# Mutating a minibinder against a DUF1643 domain-containing protein

The target was a DUF1643 domain-containing protein from Bacillales.

Target sequence: MFDSSSELDCKYRYLLKCDWDISLPKVTFVMLNPSVADTNICDPTLSRCINYAKKWGYGGINAVNLFAYISTDPKQLKKKTDPVGKLNDKYIIEAVEDSKLVVFAWGTEYGKLNNRNRKVVALLKTYKPHCLKKTKDGDPSHPLYLSKDLTPISY

Starting binder: MLKEMERLLEEIVDSLAGMGGYTKEEALRLFKRMARRAVEYYGVDVEEARKIYRRLRRELRRRLNQ

Modelled complex:
Amino acid sequence: MFDSSSELDCKYRYLLKCDWDISLPKVTFVMLNPSVADTNICDPTLSRCINYAKKWGYGGINAVNLFAYISTDPKQLKKKTDPVGKLNDKYIIEAVEDSKLVVFAWGTEYGKLNNRNRKVVALLKTYKPHCLKKTKDGDPSHPLYLSKDLTPISY
Amino acid sequence: MLKEMERLLEEIVDSLAGMGGYTKEEALRLFKRMARRAVEYYGVDVEEARKIYRRLRRELRRRLNQ
């Protein structure tokens, strides 16, 4: 059963916040795109990001994405006219300005769609973004299958 | 370093011109803030940076009025 309002295009999620200690600074993670599972804190990717942030001494995360379009299958991004979402850059900037650390983690291949990765790298360059690891092609690795004990490195 | 900063600001103009959720004045204030950060980041001469900033601010304003 789907919402019958003009919110039929509620297929975008621009920001997910998770805070556990408001006295500590926050980390923004920039990932590829939200999936349906991301709306619950039980999502393995979000759990990994939260655990990294806790180990690094942070009190919360902001999860944002190169593309705000919700899809479990990143191949669907290529089929959408506007996978980014009209408000996405606004939410990305506001999340980063609310953070003391920015971590890129969008993985291989799909971030380059419509030069989106380059546009976000440029947009955020002066915030000195980090990543967990770089892939062979220079993409910031997705967090899910990495060591739990990584510290952020300059991207 | 001045040319690198200019290219970065051009990319920022492209992004801000297509951005939703901000008024024209909010987008211009954001550009000013981001340009200030870029001057610090690249450590460039302020007078040369001001010339580039004023040119690109006019370009952004023009695109926001389209």

All structures here were modelled, and every statement about binding is a prediction drawn from those models, not a measurement.

## Design 1: M19A+L30K

Applied to the starting binder, M19A+L30K was predicted to be highly detrimental to binding. The binder's loop residue M19 had rested against target D89, K90 and I93, and L30, in its second helix, against I93. The variant could not be placed reliably on the target. Shortening one side chain and charging the other plausibly stripped I93 of nonpolar cover. The starting binder remained the baseline.

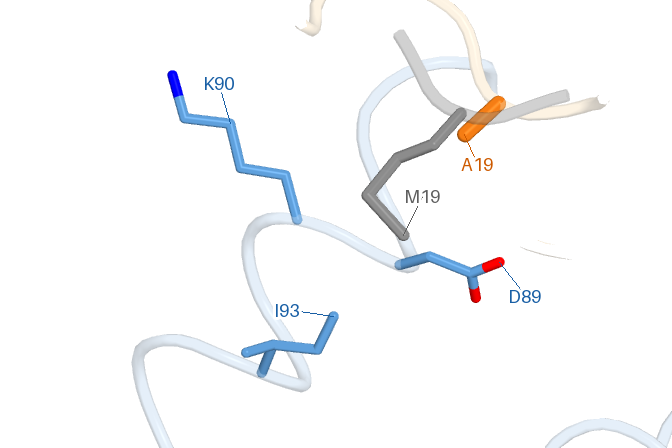
M19A laid onto the earlier pose near D89, K90 and I93, with the old side chain gray, the new one orange and target residues blue. Dashes in these pictures mark polar contacts in a single prediction; some don't hold up in repeat predictions, and the text doesn't count them.

## Design 2: E11S+A49G

Once E11S+A49G was made, the predicted interaction was strengthened. In the binder's first helix, E11 had packed against target A122, which the smaller serine only grazed. Position 49, in the third helix, had no lasting contact either way, and binder G21 lost its backbone hydrogen bond to target K90. These contacts did not explain the gain. Both mutations entered the baseline.

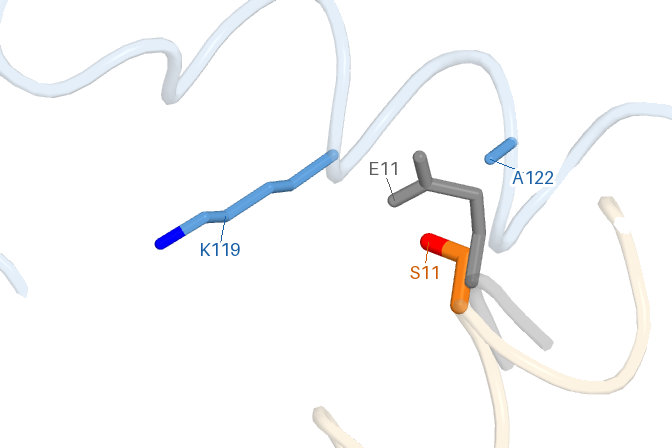
E11S beside target K119 and A122.

## Design 3: S15E+M19F

For this binder, S15E+M19F was expected to hinder binding severely. Binder S15, in the first helix, had lightly brushed target D89 and L123, and the variant had no dependable pose. Glutamate may have been repelled by D89, or a rigid ring may have fitted poorly where flexible M19 had lain. Neither mutation was kept.

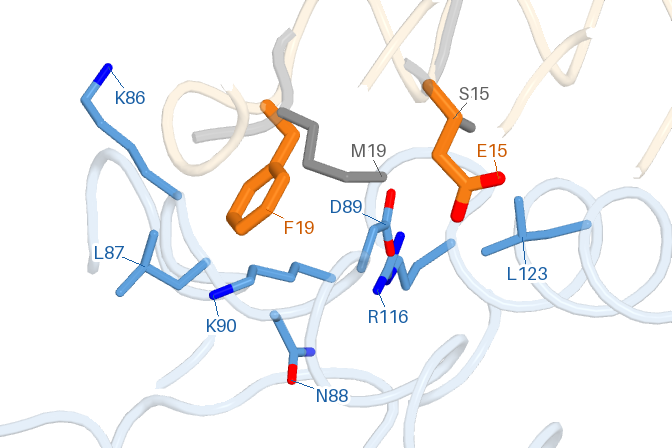
S15E+M19F laid onto the earlier pose near target D89, K90 and L123.

## Design 4: G21A+Y22F

As a result of G21A+Y22F, predicted affinity fell sharply, and the pair was dropped. In the binder's loop, G21 had skimmed target L87 and K90, while Y22 had packed on K90 and hydrogen-bonded to E94. No trustworthy pose emerged. Phenylalanine lacks the hydroxyl for that bond, but alanine also restricts backbone shapes that glycine allows, so the cause was uncertain.

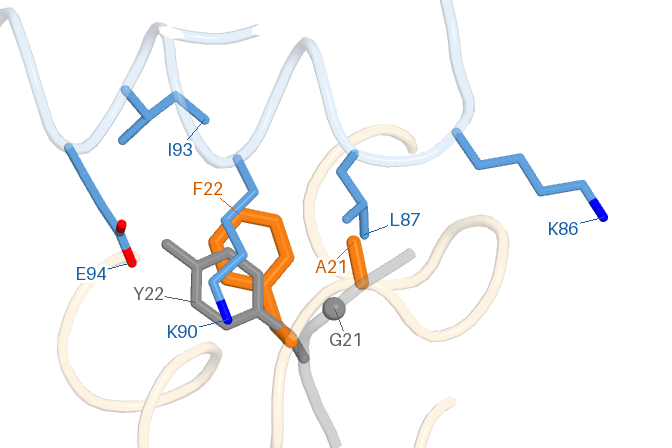
G21A+Y22F near target L87, K90 and E94.

## Design 5: M34F

With M34F, binding was likely to be poorer. In the binder's second helix, M34 had packed on target I93. Phenylalanine kept that contact and reached L123, and binder G21 regained its bond to target K90. The added contacts did not account for the loss, though the ring may have suited this nonpolar patch less well than a pliable chain. M34 stayed.

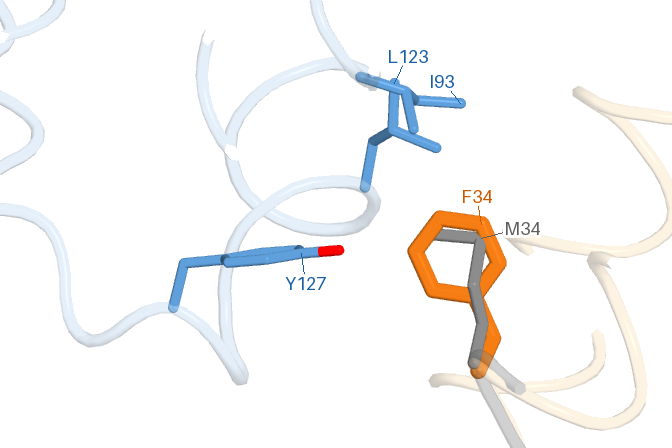
M34F among target I93, L123 and Y127.

## Design 6: M19Q+L30Y

After M19Q+L30Y, the binder showed a large predicted loss in affinity, and the baseline stood. The model could not settle on a pose. Both original binder residues had touched target I93, which a polar amide and a bulky phenol might cover less well. M19 was never replaced alone, so its share of the loss was unresolved.

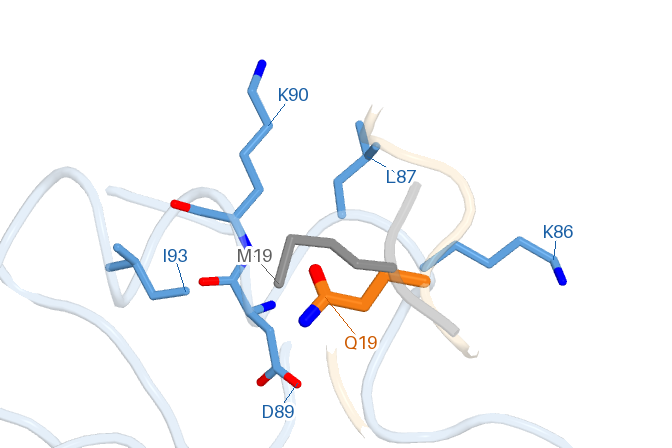
M19Q laid onto the earlier pose near target D89, K90 and I93.

## Design 7: S15M

Applied to the baseline, S15M was predicted to be detrimental. Methionine packed on target D89, I93 and L123, where serine had made only glancing contact. However, binder L8 lost its packing on target A122 and K125, and binder G20 lost its backbone hydrogen bond to target K86. The extra bulk seemed to unseat contacts on either side, and serine was retained.

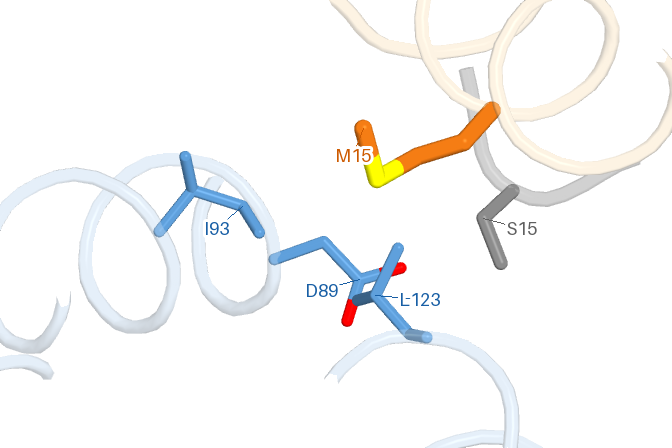
S15M against target D89, I93 and L123.

## Design 8: L8M+Y42R

Once L8M+Y42R was made, the modelled interaction was badly undermined. In the binder's first helix, L8 had packed on target A122 and K125, while methionine held only K125. In the second helix, Y42 had grazed K125, and arginine put a positive charge beside that lysine, a likely source of repulsion. New polar links from binder E4, S11 and S15 to target K125, K119 and D89, respectively, did not compensate. Both mutations were discarded.

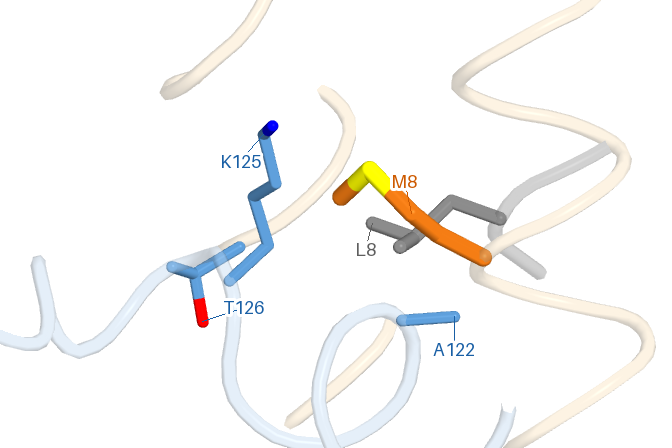
L8M near target A122, K125 and T126.

## Design 9: L8N

For this binder, L8N was predicted to help binding. Leucine's packing on target A122 and K125 gave way to a hydrogen bond from asparagine to the A122 backbone. A short amide can satisfy an exposed backbone group, which probably suited this spot better than nonpolar contact. L8N joined the baseline.

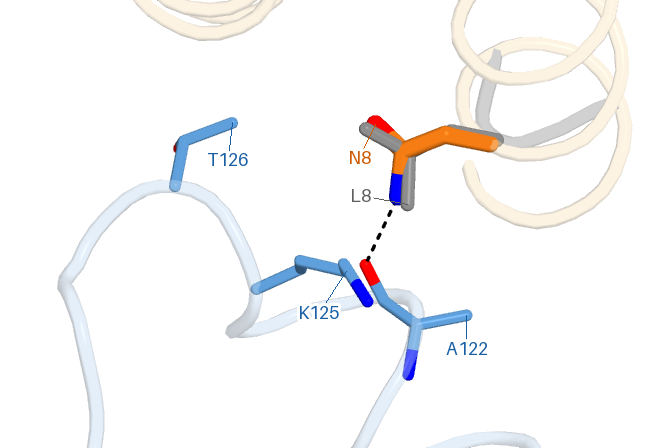
L8N beside target A122, K125 and T126.

## Design 10: L16V+Y22K

As a result of L16V+Y22K, predicted affinity increased. Binder L16, in the first helix, had brushed target I93, whereas valine made no steady contact. K22 still packed on target K90 but lacked tyrosine's hydrogen bond to E94. Elsewhere, binder R37 gained packing on target T126 and binder Y42 on target K125, while binder L30 left I93. A small shift in seating may have helped, though neither mutation could be credited alone. Both were carried forward.

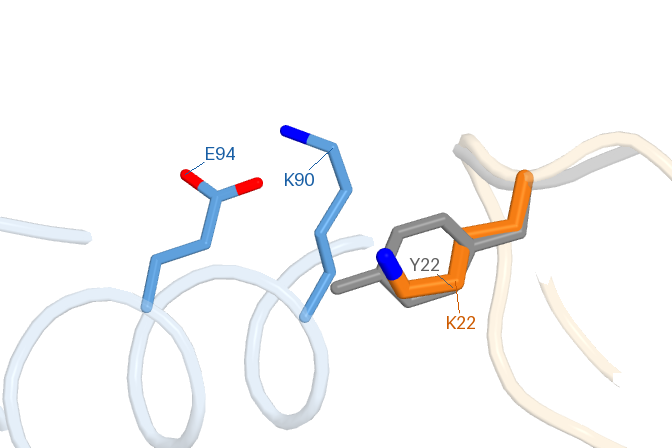
Y22K near target K90 and E94.

## Design 11: K22Y+I52V

With K22Y+I52V, binding was likely to be comparable to the baseline, which was kept. The restored tyrosine packed on target K90 as lysine had, without recovering the E94 bond, and binder M19 lost contact with K90. Position 52, in the binder's third helix, made no steady contact before or after. Either long side chain appeared acceptable at position 22.

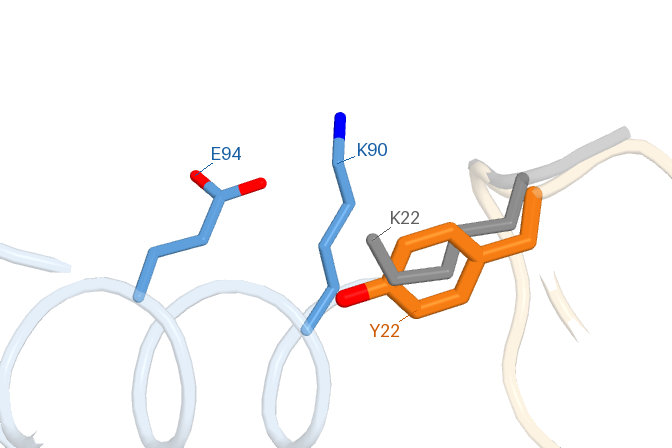
K22Y near target K90 and E94.

## Design 12: S15M+M34F

After S15M+M34F, the binder showed a predicted loss in affinity. M15 packed on target K119 and L123, and F34 on target I93 and L123. Binder M19 and L30 also returned to I93, but binder K22 lost target K90. Each mutation had been unfavorable alone, and together they again suggested that more bulk near L123 made a poorer fit. The baseline was unchanged.

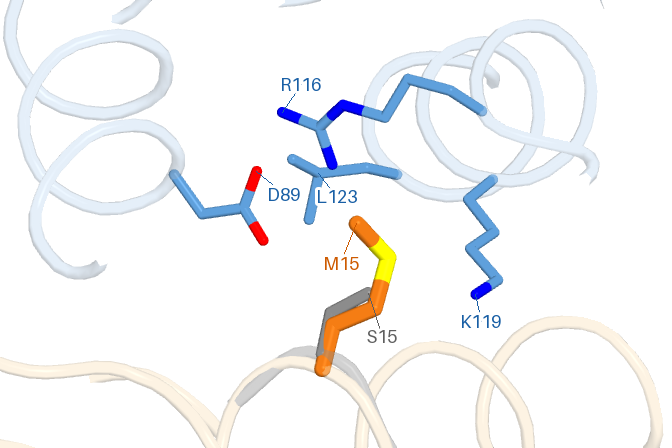
S15M near target D89, K119 and L123.

## Design 13: I12L

Applied to the baseline, I12L was predicted to be strongly detrimental. In the binder's first helix, isoleucine had just reached target A122 and L123, while leucine packed on I93 instead. Binder R37 gained a salt bridge with target E97 but lost its bond to the T126 backbone. The binder's loop lost both the G20 bond to target K86 and M19's packing on target K90. Moving one branch in a side chain apparently shifted the whole interface, so I12 stayed.

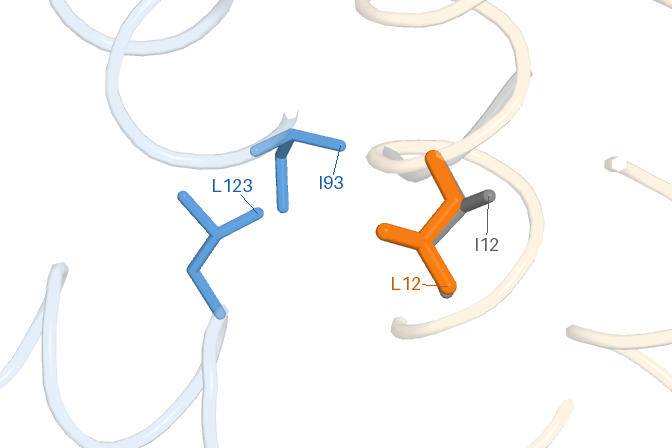
I12L near target I93 and L123, with the old binder laid onto the new pose.

## Design 14: K22A+Y42A

Once K22A+Y42A was made, the predicted interaction was greatly weakened. Binder K22 and Y42 had packed on target K90 and K125, and neither alanine held a contact. Binder S11 gained packing on target A122, and binder S15 engaged target D89 and L123, without making up the difference. Lysine's long hydrocarbon stem offers a packing surface that alanine was probably too short to use. The pair was rejected.

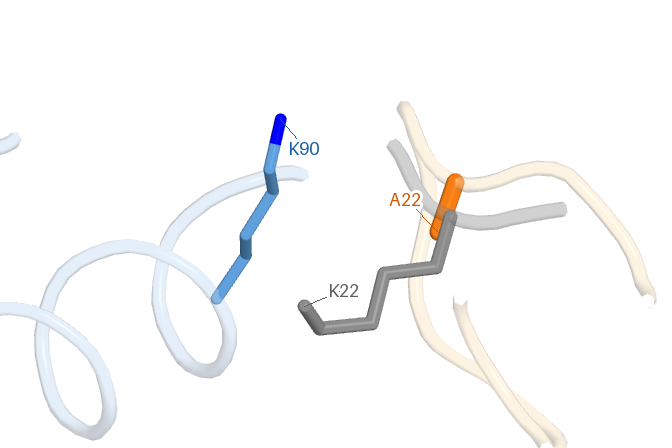
K22A beside target K90.

## Design 15: S11I+M34Q

For this binder, S11I+M34Q was expected to hinder binding heavily. Isoleucine pressed on target A122, which serine had only grazed. Glutamine traded M34's packing on target I93 for hydrogen bonds to E97 and Y127. Binder S15 bonded to target D89 and binder K22 formed a salt bridge with target E94, but binder R37 and Y42 lost their packing on target T126 and K125. The polar gains seemed a poor exchange for that packing, and neither mutation was adopted.

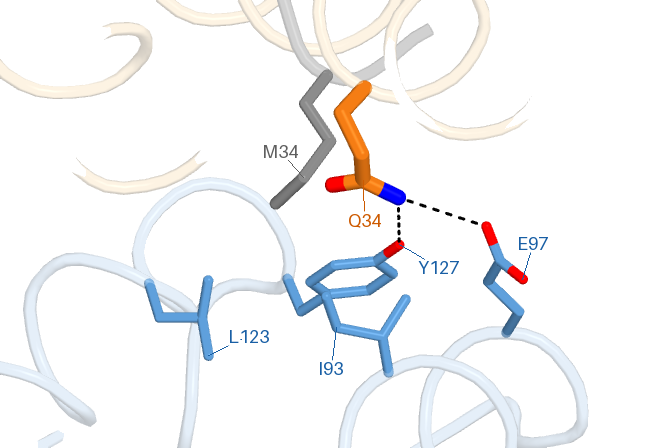
M34Q among target I93, E97, L123 and Y127.

## Design 16: S11P+Y41R

As a result of S11P+Y41R, predicted affinity dropped steeply, and the baseline stood. Y41, in the binder's second helix, had lain across target K125, T126 and K128. The variant yielded no credible pose. Arginine would bring positive charge toward those lysines, and proline could distort the binder's first helix, so either might have been responsible.

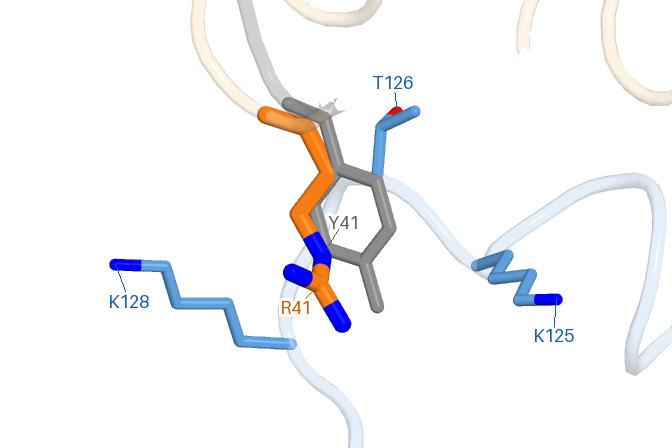
Y41R near target K125, T126 and K128.

## Design 17: N8A+S11Q

With N8A+S11Q, binding was likely to be far poorer. Alanine could not replace N8's hydrogen bond to the target A122 backbone, and glutamine packed on A122 where serine had scarcely reached. Binder R37 also lost a hydrogen bond to target T126. The missing N8 bond was a plausible cause, although added bulk at position 11 may have contributed. Neither mutation was kept.

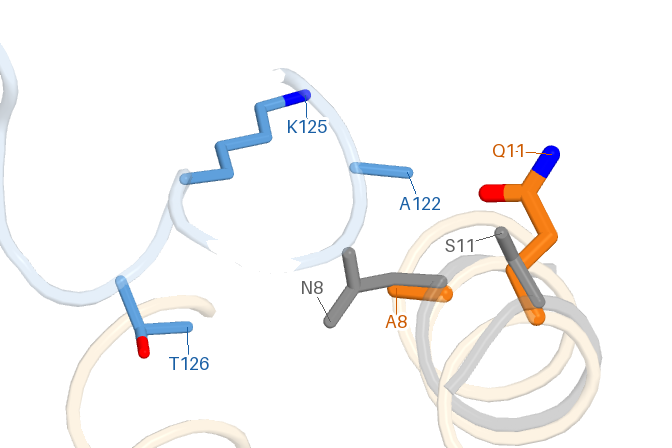
N8A+S11Q near target A122, K125 and T126.

## What this target wants from a binder

The best binder was design 10, carrying L8N+E11S+L16V+Y22K+A49G. It was predicted to bind far better than the start, with a confidently modelled interface.

Final binder: MLKEMERNLESIVDSVAGMGGKTKEEALRLFKRMARRAVEYYGVDVEEGRKIYRRLRRELRRRLNQ

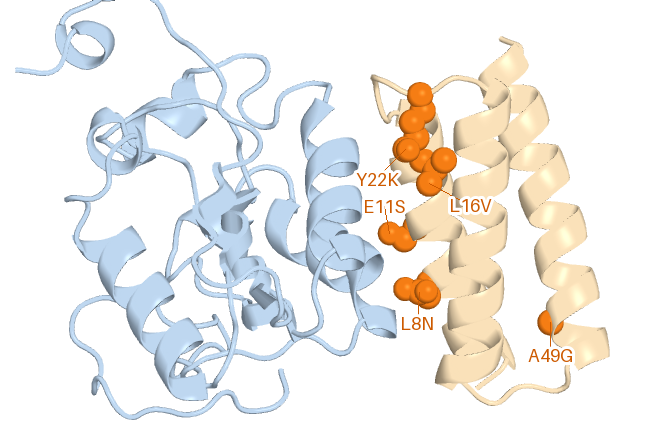
The final complex, with the target pale blue, the binder pale orange and side chains that differ from the start as orange spheres.

Around the target's A122 to K128 stretch, the predictions favored a short amide at binder position 8 to bond with the A122 backbone, the only gain traced to a single mutation. They also favored tyrosines at 41 and 42 lying against the target's lysines. Binder R37, never mutated, hydrogen-bonded to target T126 and packed on T126 and Y127.

In the middle, the predictions favored flexible, nonpolar M34 on target I93, with the untested binder R33 pairing with target E97. They preferred isoleucine at binder position 12 and serine at 15. On evidence from paired mutations only, they also favored a small residue at 11 and leucine at 30.

In the binder's loop, the favored arrangement had M19 on target D89 and K90, the G20 backbone bonded to target K86, glycine at 21, and a long side chain, lysine or tyrosine, at 22 against K90.

The predictions argued against extra bulk at binder positions 15 and 34 and, less certainly, against arginine facing target K125 and K128 or alanine in place of contacting side chains. New contacts often came with a lower predicted affinity, especially when established ones were lost elsewhere.